Shaping a minibinder against a Flavobacteriaceae thioredoxin domain protein

A tryptophan sits on a helix near the start of this target, its broad aromatic ring among leucines, isoleucines and a tyrosine. The target is a thioredoxin domain-containing protein from a Flavobacteriaceae bacterium, and the binder is a 73-residue protein with three helices. All structures and binding effects here are computed estimates, and only experiments could confirm them.

Target sequence: MKKRWINIGVIVVLLLYWFTPLTYHLKLHANQILAPKPVISSADTKLKFEPWSLKDKNGIAFEFDESFQKPAFIFFFASWDIRSQAALHMIDKFYEKFHAEIDFYIVSNEDRELVVAYFEENDFGFSPMYYNLNESAPLAYKMNYSYLIDLNRNIRSEETQIQKWNSNQWFKTIEEFLKENE

Starting design: ELSEREKRVIKILEKALEYVEKSSDDDDDDTVIYLLILFFAGIIVTSVVDDPPPKILSLFNRLKDKVFKKLFN

The predicted pose of the binder on its target:
């Protein structure tokens, strides 16, 4: 008797919680925990030679650095997407350790104003960049895709879903990668 | 073909279903545990997997049916 009312009560509370923003942190953490560990592969594909005009956090245009004096990490995000948000928090830890050795391109195709609101709520070490879909680019924007490019323009990591970029395994892998690409 | 995230989600759903299927219905503490299992499974299926394949949806529906059967039997 009493057990049935308790069950109904718990279901109602969980449903109310589900449809509120209170589940946000649960969704964020679930995406971080379930993200696979990234890998670096043998190079089979080079980044194609194509101009890529980007905009910085202030909307000022600049060109993607073709000199490759440092390796490049590229991540395509959408500020409204919970998977993208989880990834940005993991990339922040990667950035904190390696921003001096790797150029980070954290790129959205959204209007700047939408992205600024999200970044103002978060204390990321990197700034967002913007990509115009109507212009040429060496890579097509696809949300949550990532690329690690070495000094010879080889694509050494290409992922279609977010990864555990804050893991100690990744940091060790990157240290080894940087030694190989001196 | 299944991504690494989808494989992990399938493994989690299979373990949750195994736990719910093997457990007794007689304890009030188990009621809350079953609802929490279903709730977190729902979070994972809807927020971690963008377009869940039929296997994930089938496993989730089986989990849902087993949990509700234990709660309202």
């Amino acid at each position: 008797m009493k057990k049935r009312w308790i069950n109904i009560g718990v279901i109602v509370v969980l449903l109310l919680y589900w449809f509120t923003p209170l589940t946000y942190h649960l969704k964020l953490h679930a995406n971080q925990i379930l993200a696979p560990k990234p890998v670096i592969s043998s190079a089979d594909t080079k980044l194609k030679f194509e101009p890529w005009s980007l905009k910085d956090k202030n909307g000022i245009a600049f060109e993607f650095d073709e000199s490759f004096q440092k390796p490049a990490f590229i991540f395509f995000f959408a500020s409204w997407d919970i998977r993208s948000q989880a990834a940005l928090h993991m990339i922040d830890k990667f950035y904190e350790k390696f921003h001096a050795e790797i150029d980070f391109y954290i790129v959205s195709n959204e209007d700047r104003e939408l992205v600024v609101a999200y970044f103002e709520e978060n204390d990321f070490g990197f700034s967002p960049m913007y990509y115009n879909l109507n212009e040429s680019a060496p890579l097509a924007y696809k949300m949550n895709y990532s690329y690690l490019i070495d000094l010879n323009r080889n694509i050494r990591s290409e992922e279609t879903q977010i990864q555990k970029w804050n893991s100690n395994q990744w940091f060790k892998t990157i240290e080894e990668f940087l030694k190989e690409n001196e | 073909e299944l991504s690494e995230r989808e494989k992990r989600v399938i493994k989690i759903l299979e373990k949750a279903l195994e736990y719910v299927e093997k457990s007794s219905d007689d304890d009030d503490d188990d009621t809350v545990i079953y609802l929490l299992i279903l709730f977190f499974a729902g979070i994972i299926v809807t927020s971690v997997v963008d377009d869940p394949p039929p296997k994930i949806l089938s496993l989730f529906n089986r989990l849902k049916d087993k949990v509700f059967k234990k709660l309202f039997n």

At the outset, the binder's second helix lies along the target's Ile11, Leu14, Trp18 and Leu26, while its first helix meets Leu34, Pro36 and Gln161. Each variant is made from the working design, the best so far, and compared with it.

Changing Ser47 to Gly, in the binder's second helix, gives what is expected to be a stronger binder. Serine rests against the target's Lys27 and makes backbone hydrogen bonds to Asn31 and Arg83, and glycine keeps only the Asn31 bond. The binder's Ile43 gains the target's Leu26, while its Phe39 leaves Tyr17. Removing the side chain may let the helix settle differently. Gly47 joins the working design.

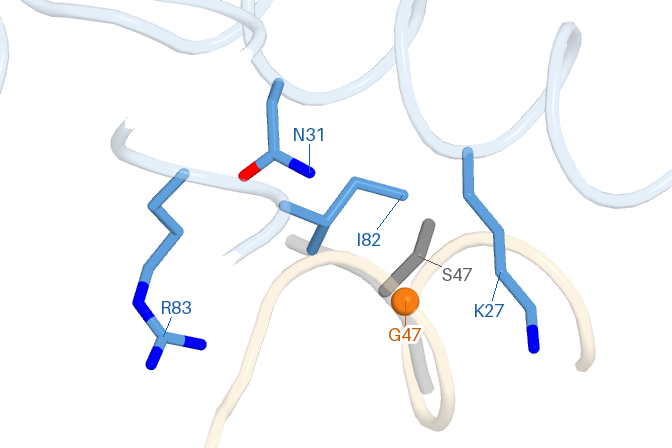
Ser47 to Gly beside the target's Lys27, Asn31 and Arg83, with the old side chain gray, the new residue orange and target residues blue. Only one of the repeated predictions is pictured each time, with dashes for its possible hydrogen bonds; the text counts only contacts that most of the models share.

Ile44 to Lys, in the same helix, is expected to make a much weaker binder. Isoleucine only grazes the target's Leu34, and the lysine variant cannot be placed reliably on the target. A charge may be poorly tolerated in such oily surroundings. Ile44 stays.

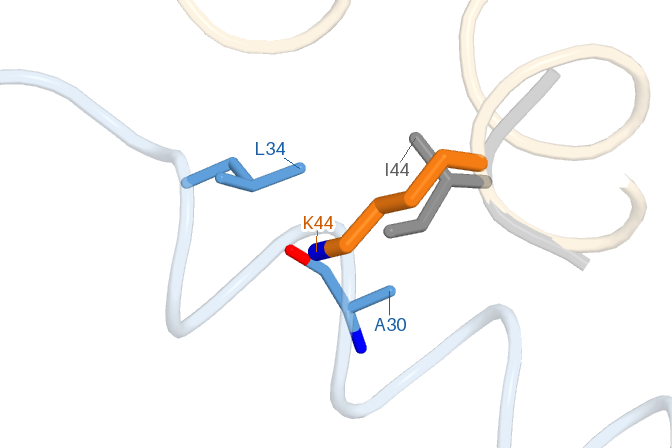
Ile44 to Lys, overlaid on the earlier design's pose, near the target's Ala30 and Leu34.

With Arg5 changed to Met in the first helix, the design is expected to bind much more strongly. Arginine hydrogen bonds to the target's Asn31 and touches Gln161. Methionine gives up that bond but nestles among Leu34, Ala35, Pro36, Gln161 and Ile162, and the binder's Ser3 regains a hydrogen bond to Gln161. A flexible, uncharged side chain probably suits this largely nonpolar hollow better. Met5 is carried forward.

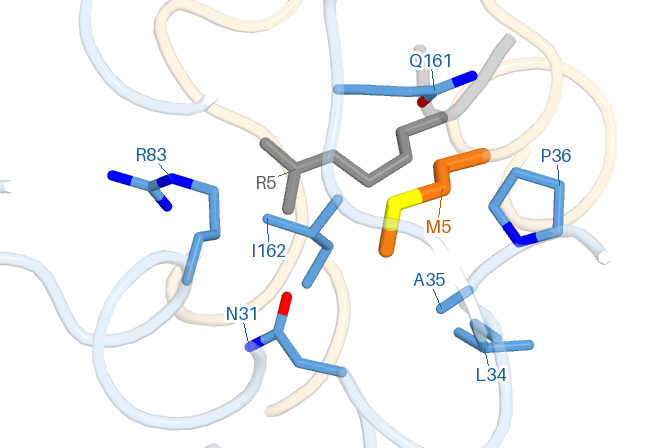
Arg5 to Met among the target's Asn31, Leu34, Ala35, Pro36, Gln161 and Ile162.

Asp28 to Asn, in the loop before the second helix, leaves expected binding about the same. Asparagine still touches the target's Lys3 but loses aspartate's salt bridge, suggesting that this charge pair adds little. Asp28 remains.

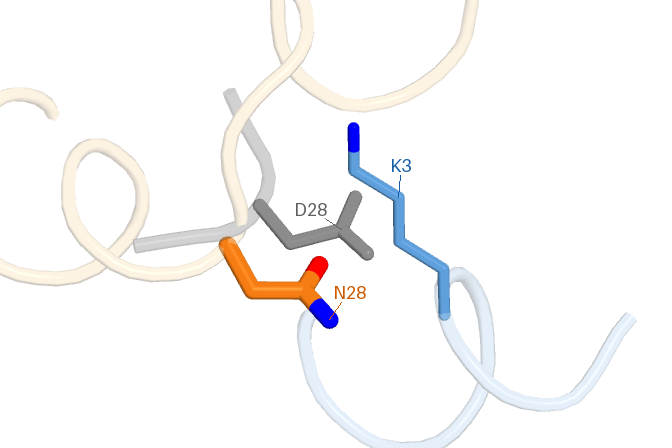
Asp28 to Asn next to the target's Lys3.

In the third helix, Leu71 to Phe makes no real difference to predicted binding. Leucine touches the target's Asn7 and hydrogen bonds to it through the backbone. Phenylalanine loses the bond and adds contact with Ile11, perhaps an even trade, and is not kept.

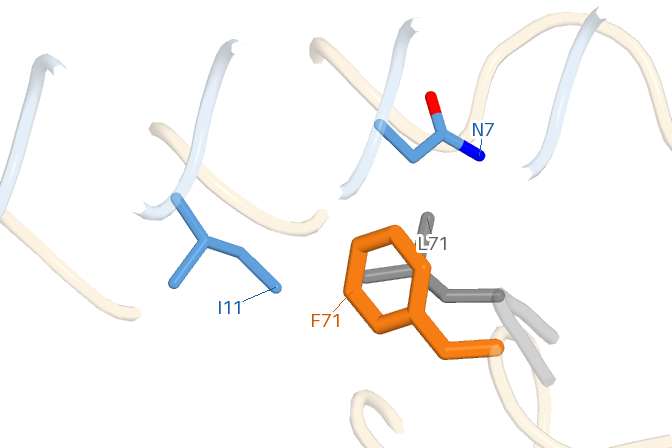
Leu71 to Phe beside the target's Asn7 and Ile11.

A variant with Gly42 changed to Phe, in the second helix, is expected to be a weaker binder. The new ring leans on the target's Trp18, which glycine only skims. However, the binder's Phe39 and Ile43 both lose Trp18, and its Ser3 loses the bond to Gln161. The added bulk seems to displace better contacts, so Gly42 stays.

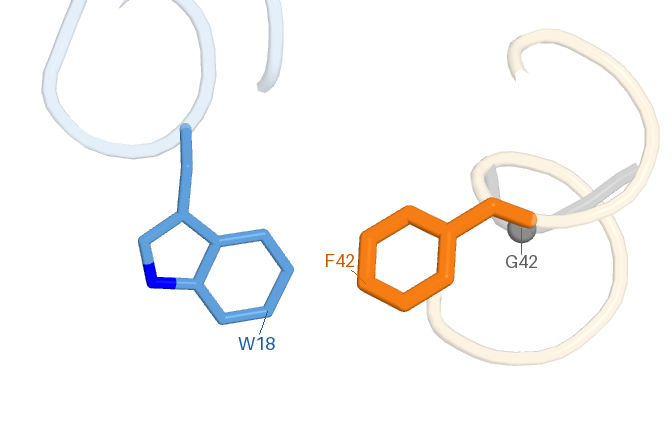
Gly42 to Phe next to the target's Trp18.

Asp28 to Lys reverses a charge in the loop, and expected binding hardly moves. Both the salt bridge and the contact with the target's Lys3 disappear, again suggesting that they are dispensable. The change is not adopted.

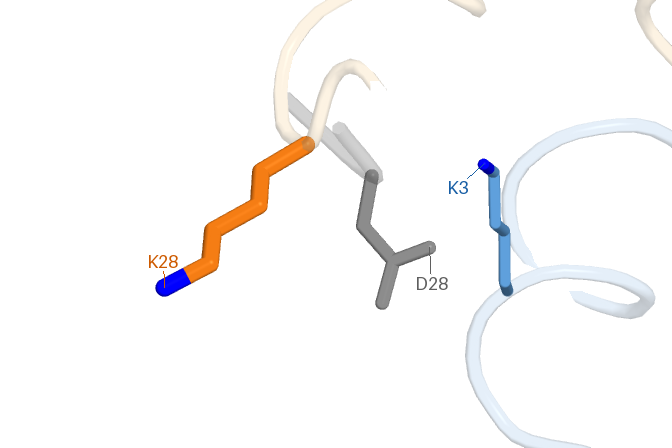
Asp28 to Lys near the target's Lys3.

Glu4 to Leu in the first helix, together with Leu36 to Met in the second, is expected to give an equally strong binder. Leu4 touches the target's Pro36 as glutamate does, and Met36 stays at the fringe of Leu14 as leucine does. The binder's Met5 gains a backbone hydrogen bond to Gln161, but neither change is kept.

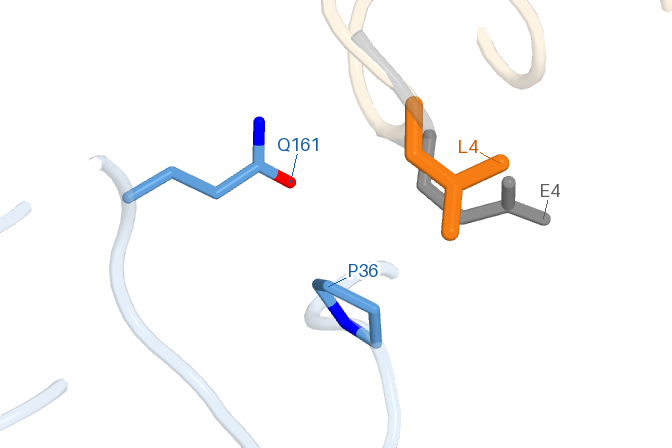
Glu4 to Leu near the target's Pro36 and Gln161.

A weaker binder is expected from Phe39 to Val, in the second helix. Phenylalanine lies against the target's Leu14 and Trp18, whereas valine meets only Tyr17, and the binder's Ile43 loses the target's Thr23. Valine is hydrophobic but probably too short to fill the ring's place. Phe39 stays.

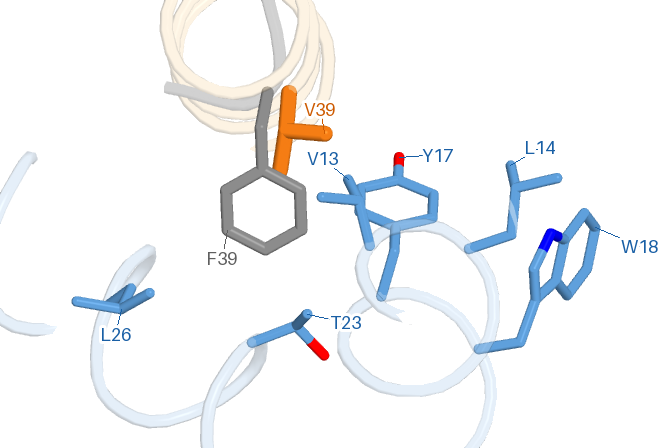
Phe39 to Val among the target's Leu14, Tyr17 and Trp18.

Lys11 to Glu, in the first helix, has essentially no effect on expected binding. Neither side chain engages the target consistently, and the working design is unchanged.

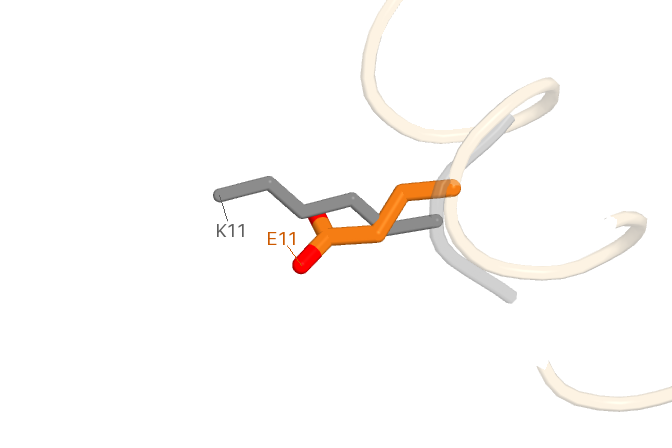
Lys11 to Glu, with no target residue near enough to show.

Pairing Asp25 to Pro, in the loop, with Pro54 to Glu, in the third helix, leaves predicted strength much as it is. Pro25 gains a backbone hydrogen bond to the target's Lys3, while position 54 stays clear of the target. Neither is carried forward.

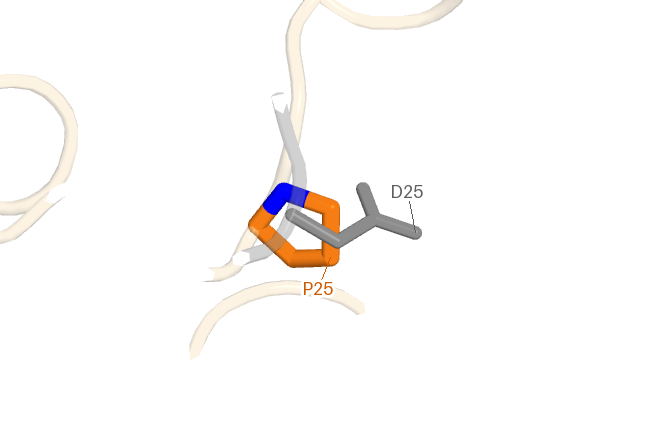
Asp25 to Pro, with no target residue close enough to draw.

With Leu36 to Phe and Phe39 to Trp, both in the second helix, the variant is expected to bind about as well as the working design. Phe36 makes fuller contact with the target's Leu14. Trp39 keeps Leu14 and Trp18, reaches Leu26 and hydrogen bonds to the Leu14 backbone. Meanwhile the binder's Phe40 loses Leu26 and its Ile43 loses Thr23, so gains and losses may cancel. The pair is set aside.

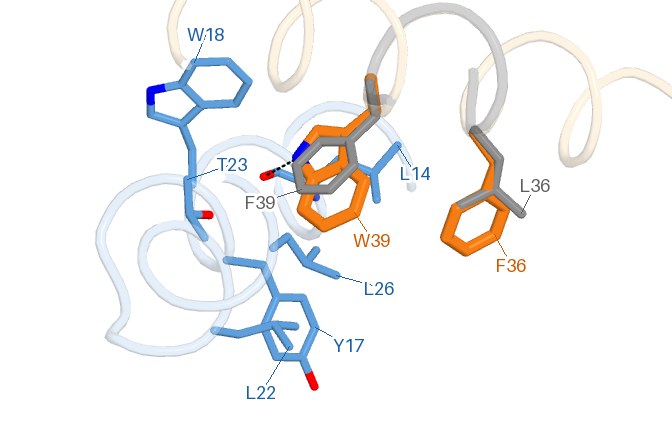
Phe39 to Trp and Leu36 to Phe around the target's Leu14, Trp18 and Leu26.

Glu4 to Arg in the first helix, combined with Phe72 to Lys in the third, is expected to be a weaker binder. Arg4 keeps the target's Pro36 and adds a salt bridge to Glu159 and hydrogen bonds to Gln163 and the Lys37 backbone. Lys72, though, abandons the target's Arg4, Asn7 and Ile11, which phenylalanine covers. The binder's Met5 also loses Pro36, and its Thr46 loses a hydrogen bond to Lys27. Lost packing may outweigh the new polar contacts, although neither change is tested alone. Both are dropped.

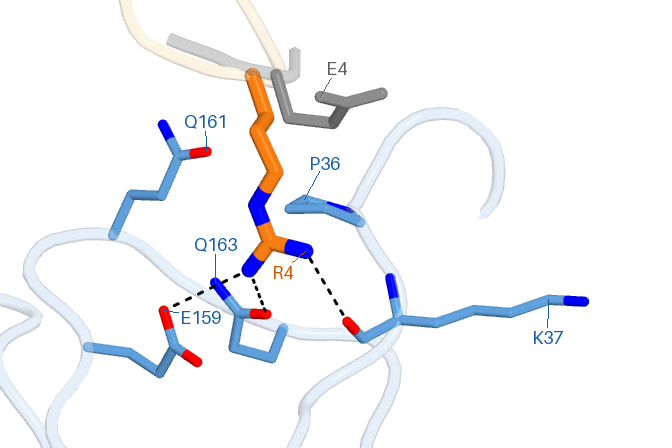
Glu4 to Arg near the target's Pro36, Lys37, Glu159 and Gln163.

Changing Phe39 to Leu in the second helix and Phe68 to Ile in the third is expected to weaken binding. Like valine, Leu39 trades the target's Leu14 and Trp18 for Tyr17, and Ile68 loses a faint contact with Ile11. The binder's Thr31, Leu35 and Ile43 also slip off Asn7, Ile11 and Trp18, respectively. This fits a need for a large ring at 39, though the change at 68 may contribute. Both phenylalanines stay.

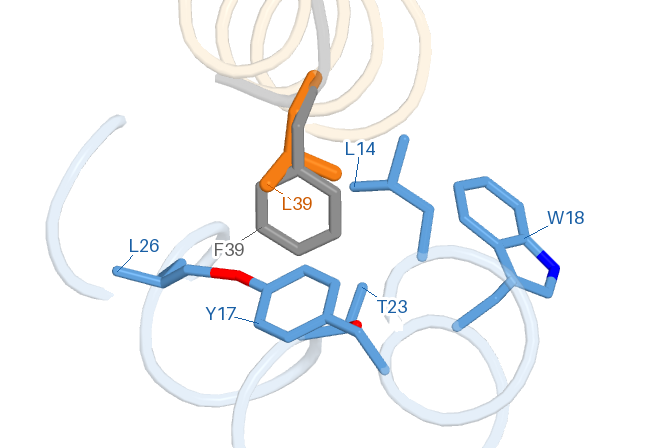
Phe39 to Leu beside the target's Leu14, Tyr17 and Trp18.

Ser3 to Asn, just before the first helix, and Arg8 to Lys, within it, together yield what is expected to be a stronger binder. Asn3 rests against the target's Gln161 in place of serine's hydrogen bond. Arg8 bonds to the Leu34 and Ala35 backbones and touches Pro36, but sits near the like-charged Lys164. Lys8 keeps the Leu34 bond, lies against that leucine and is no longer close to Lys164. Reduced repulsion may help, but the credit cannot be divided. Both changes enter the working design.

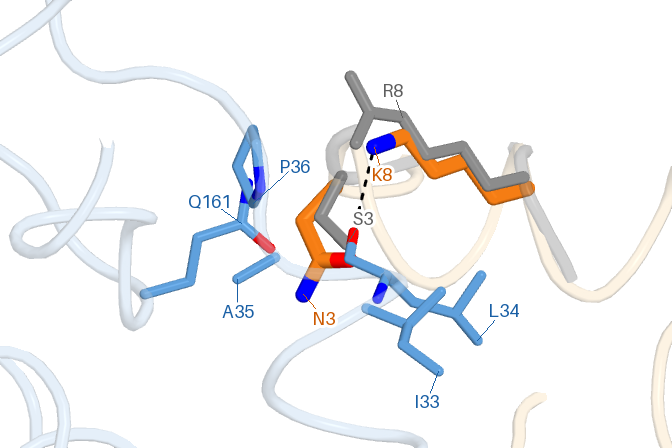
Arg8 to Lys and Ser3 to Asn near the target's Leu34, Ala35, Pro36 and Gln161.

Expected binding holds level with Tyr34 to Ala, in the binder's second helix. Neither residue has a lasting hold on the target, although the binder's Thr31, Leu71 and Phe72 shift their contacts around the target's Arg4, Asn7 and Ile11. Tyr34 is retained.

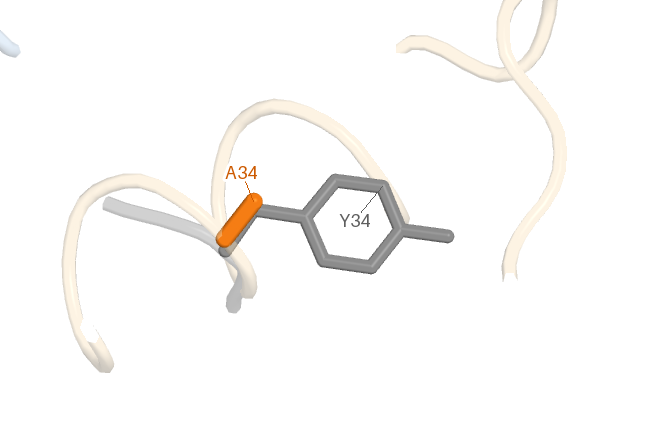
Tyr34 to Ala, with no target residue within drawing range.

Pro54 to Glu on its own is expected to make neither a stronger nor a weaker binder. This third-helix position remains out of contact, and proline stays.

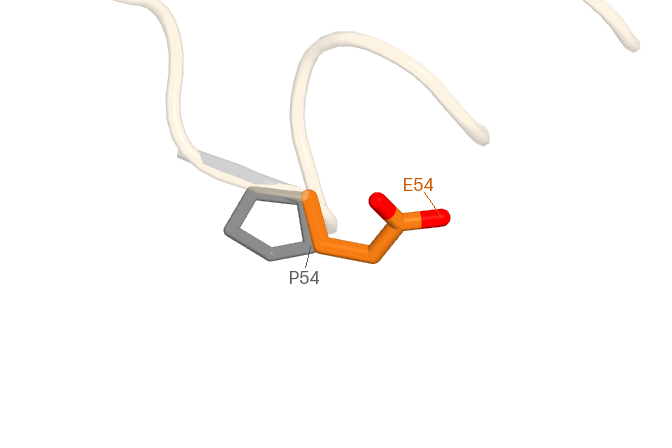
Pro54 to Glu, with no target residue nearby to show.

Asp28 to Asn, now made in the updated working design, leaves predicted binding about level. The salt bridge goes and asparagine only brushes the target's Lys3. Asp28 is kept.

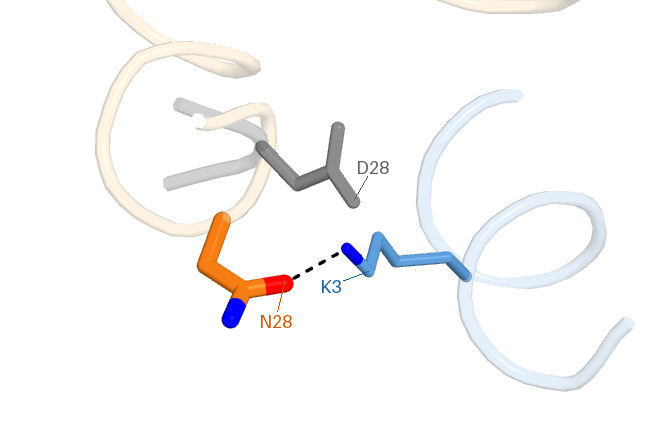
Asp28 to Asn alongside the target's Lys3.

The best design overall carries Ser3 to Asn, Arg5 to Met, Arg8 to Lys and Ser47 to Gly. It is expected to be a much stronger binder than the starting design, and its interface is predicted with confidence.

Final design: ELNEMEKKVIKILEKALEYVEKSSDDDDDDTVIYLLILFFAGIIVTGVVDDPPPKILSLFNRLKDKVFKKLFN

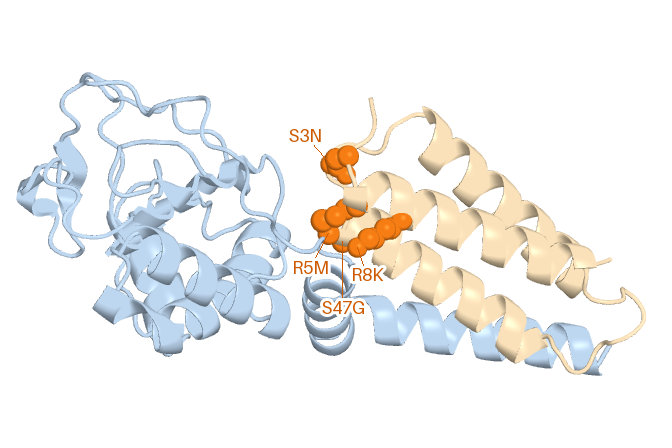
The whole final complex, with the target pale blue, the binder pale orange and side chains that differ from the start as orange spheres.

For this target, the predictions favor a binder that covers its nonpolar surface without crowding it. On the first helix, they favor methionine at 5, filling the space between the target's Leu34, Pro36 and Ile162, with Asn3 and Lys8 as a pair beside it. On the second, they favor a large aromatic at 39 against the target's Leu14 and Trp18, isoleucine at 44 and glycine at 42 and 47. The binder's Leu35, Phe40, Ile43 and Val48 complete this hydrophobic face, though they are never varied, and Phe72 over the target's Ile11 appears worth keeping.

The predictions argue against lysine at 44, a bulky ring at 42 and smaller aliphatic residues at 39. They are largely indifferent to the substitutions tried at binder positions 11, 28, 34 and 54, and they give little reason to trade existing packing for extra salt bridges or hydrogen bonds.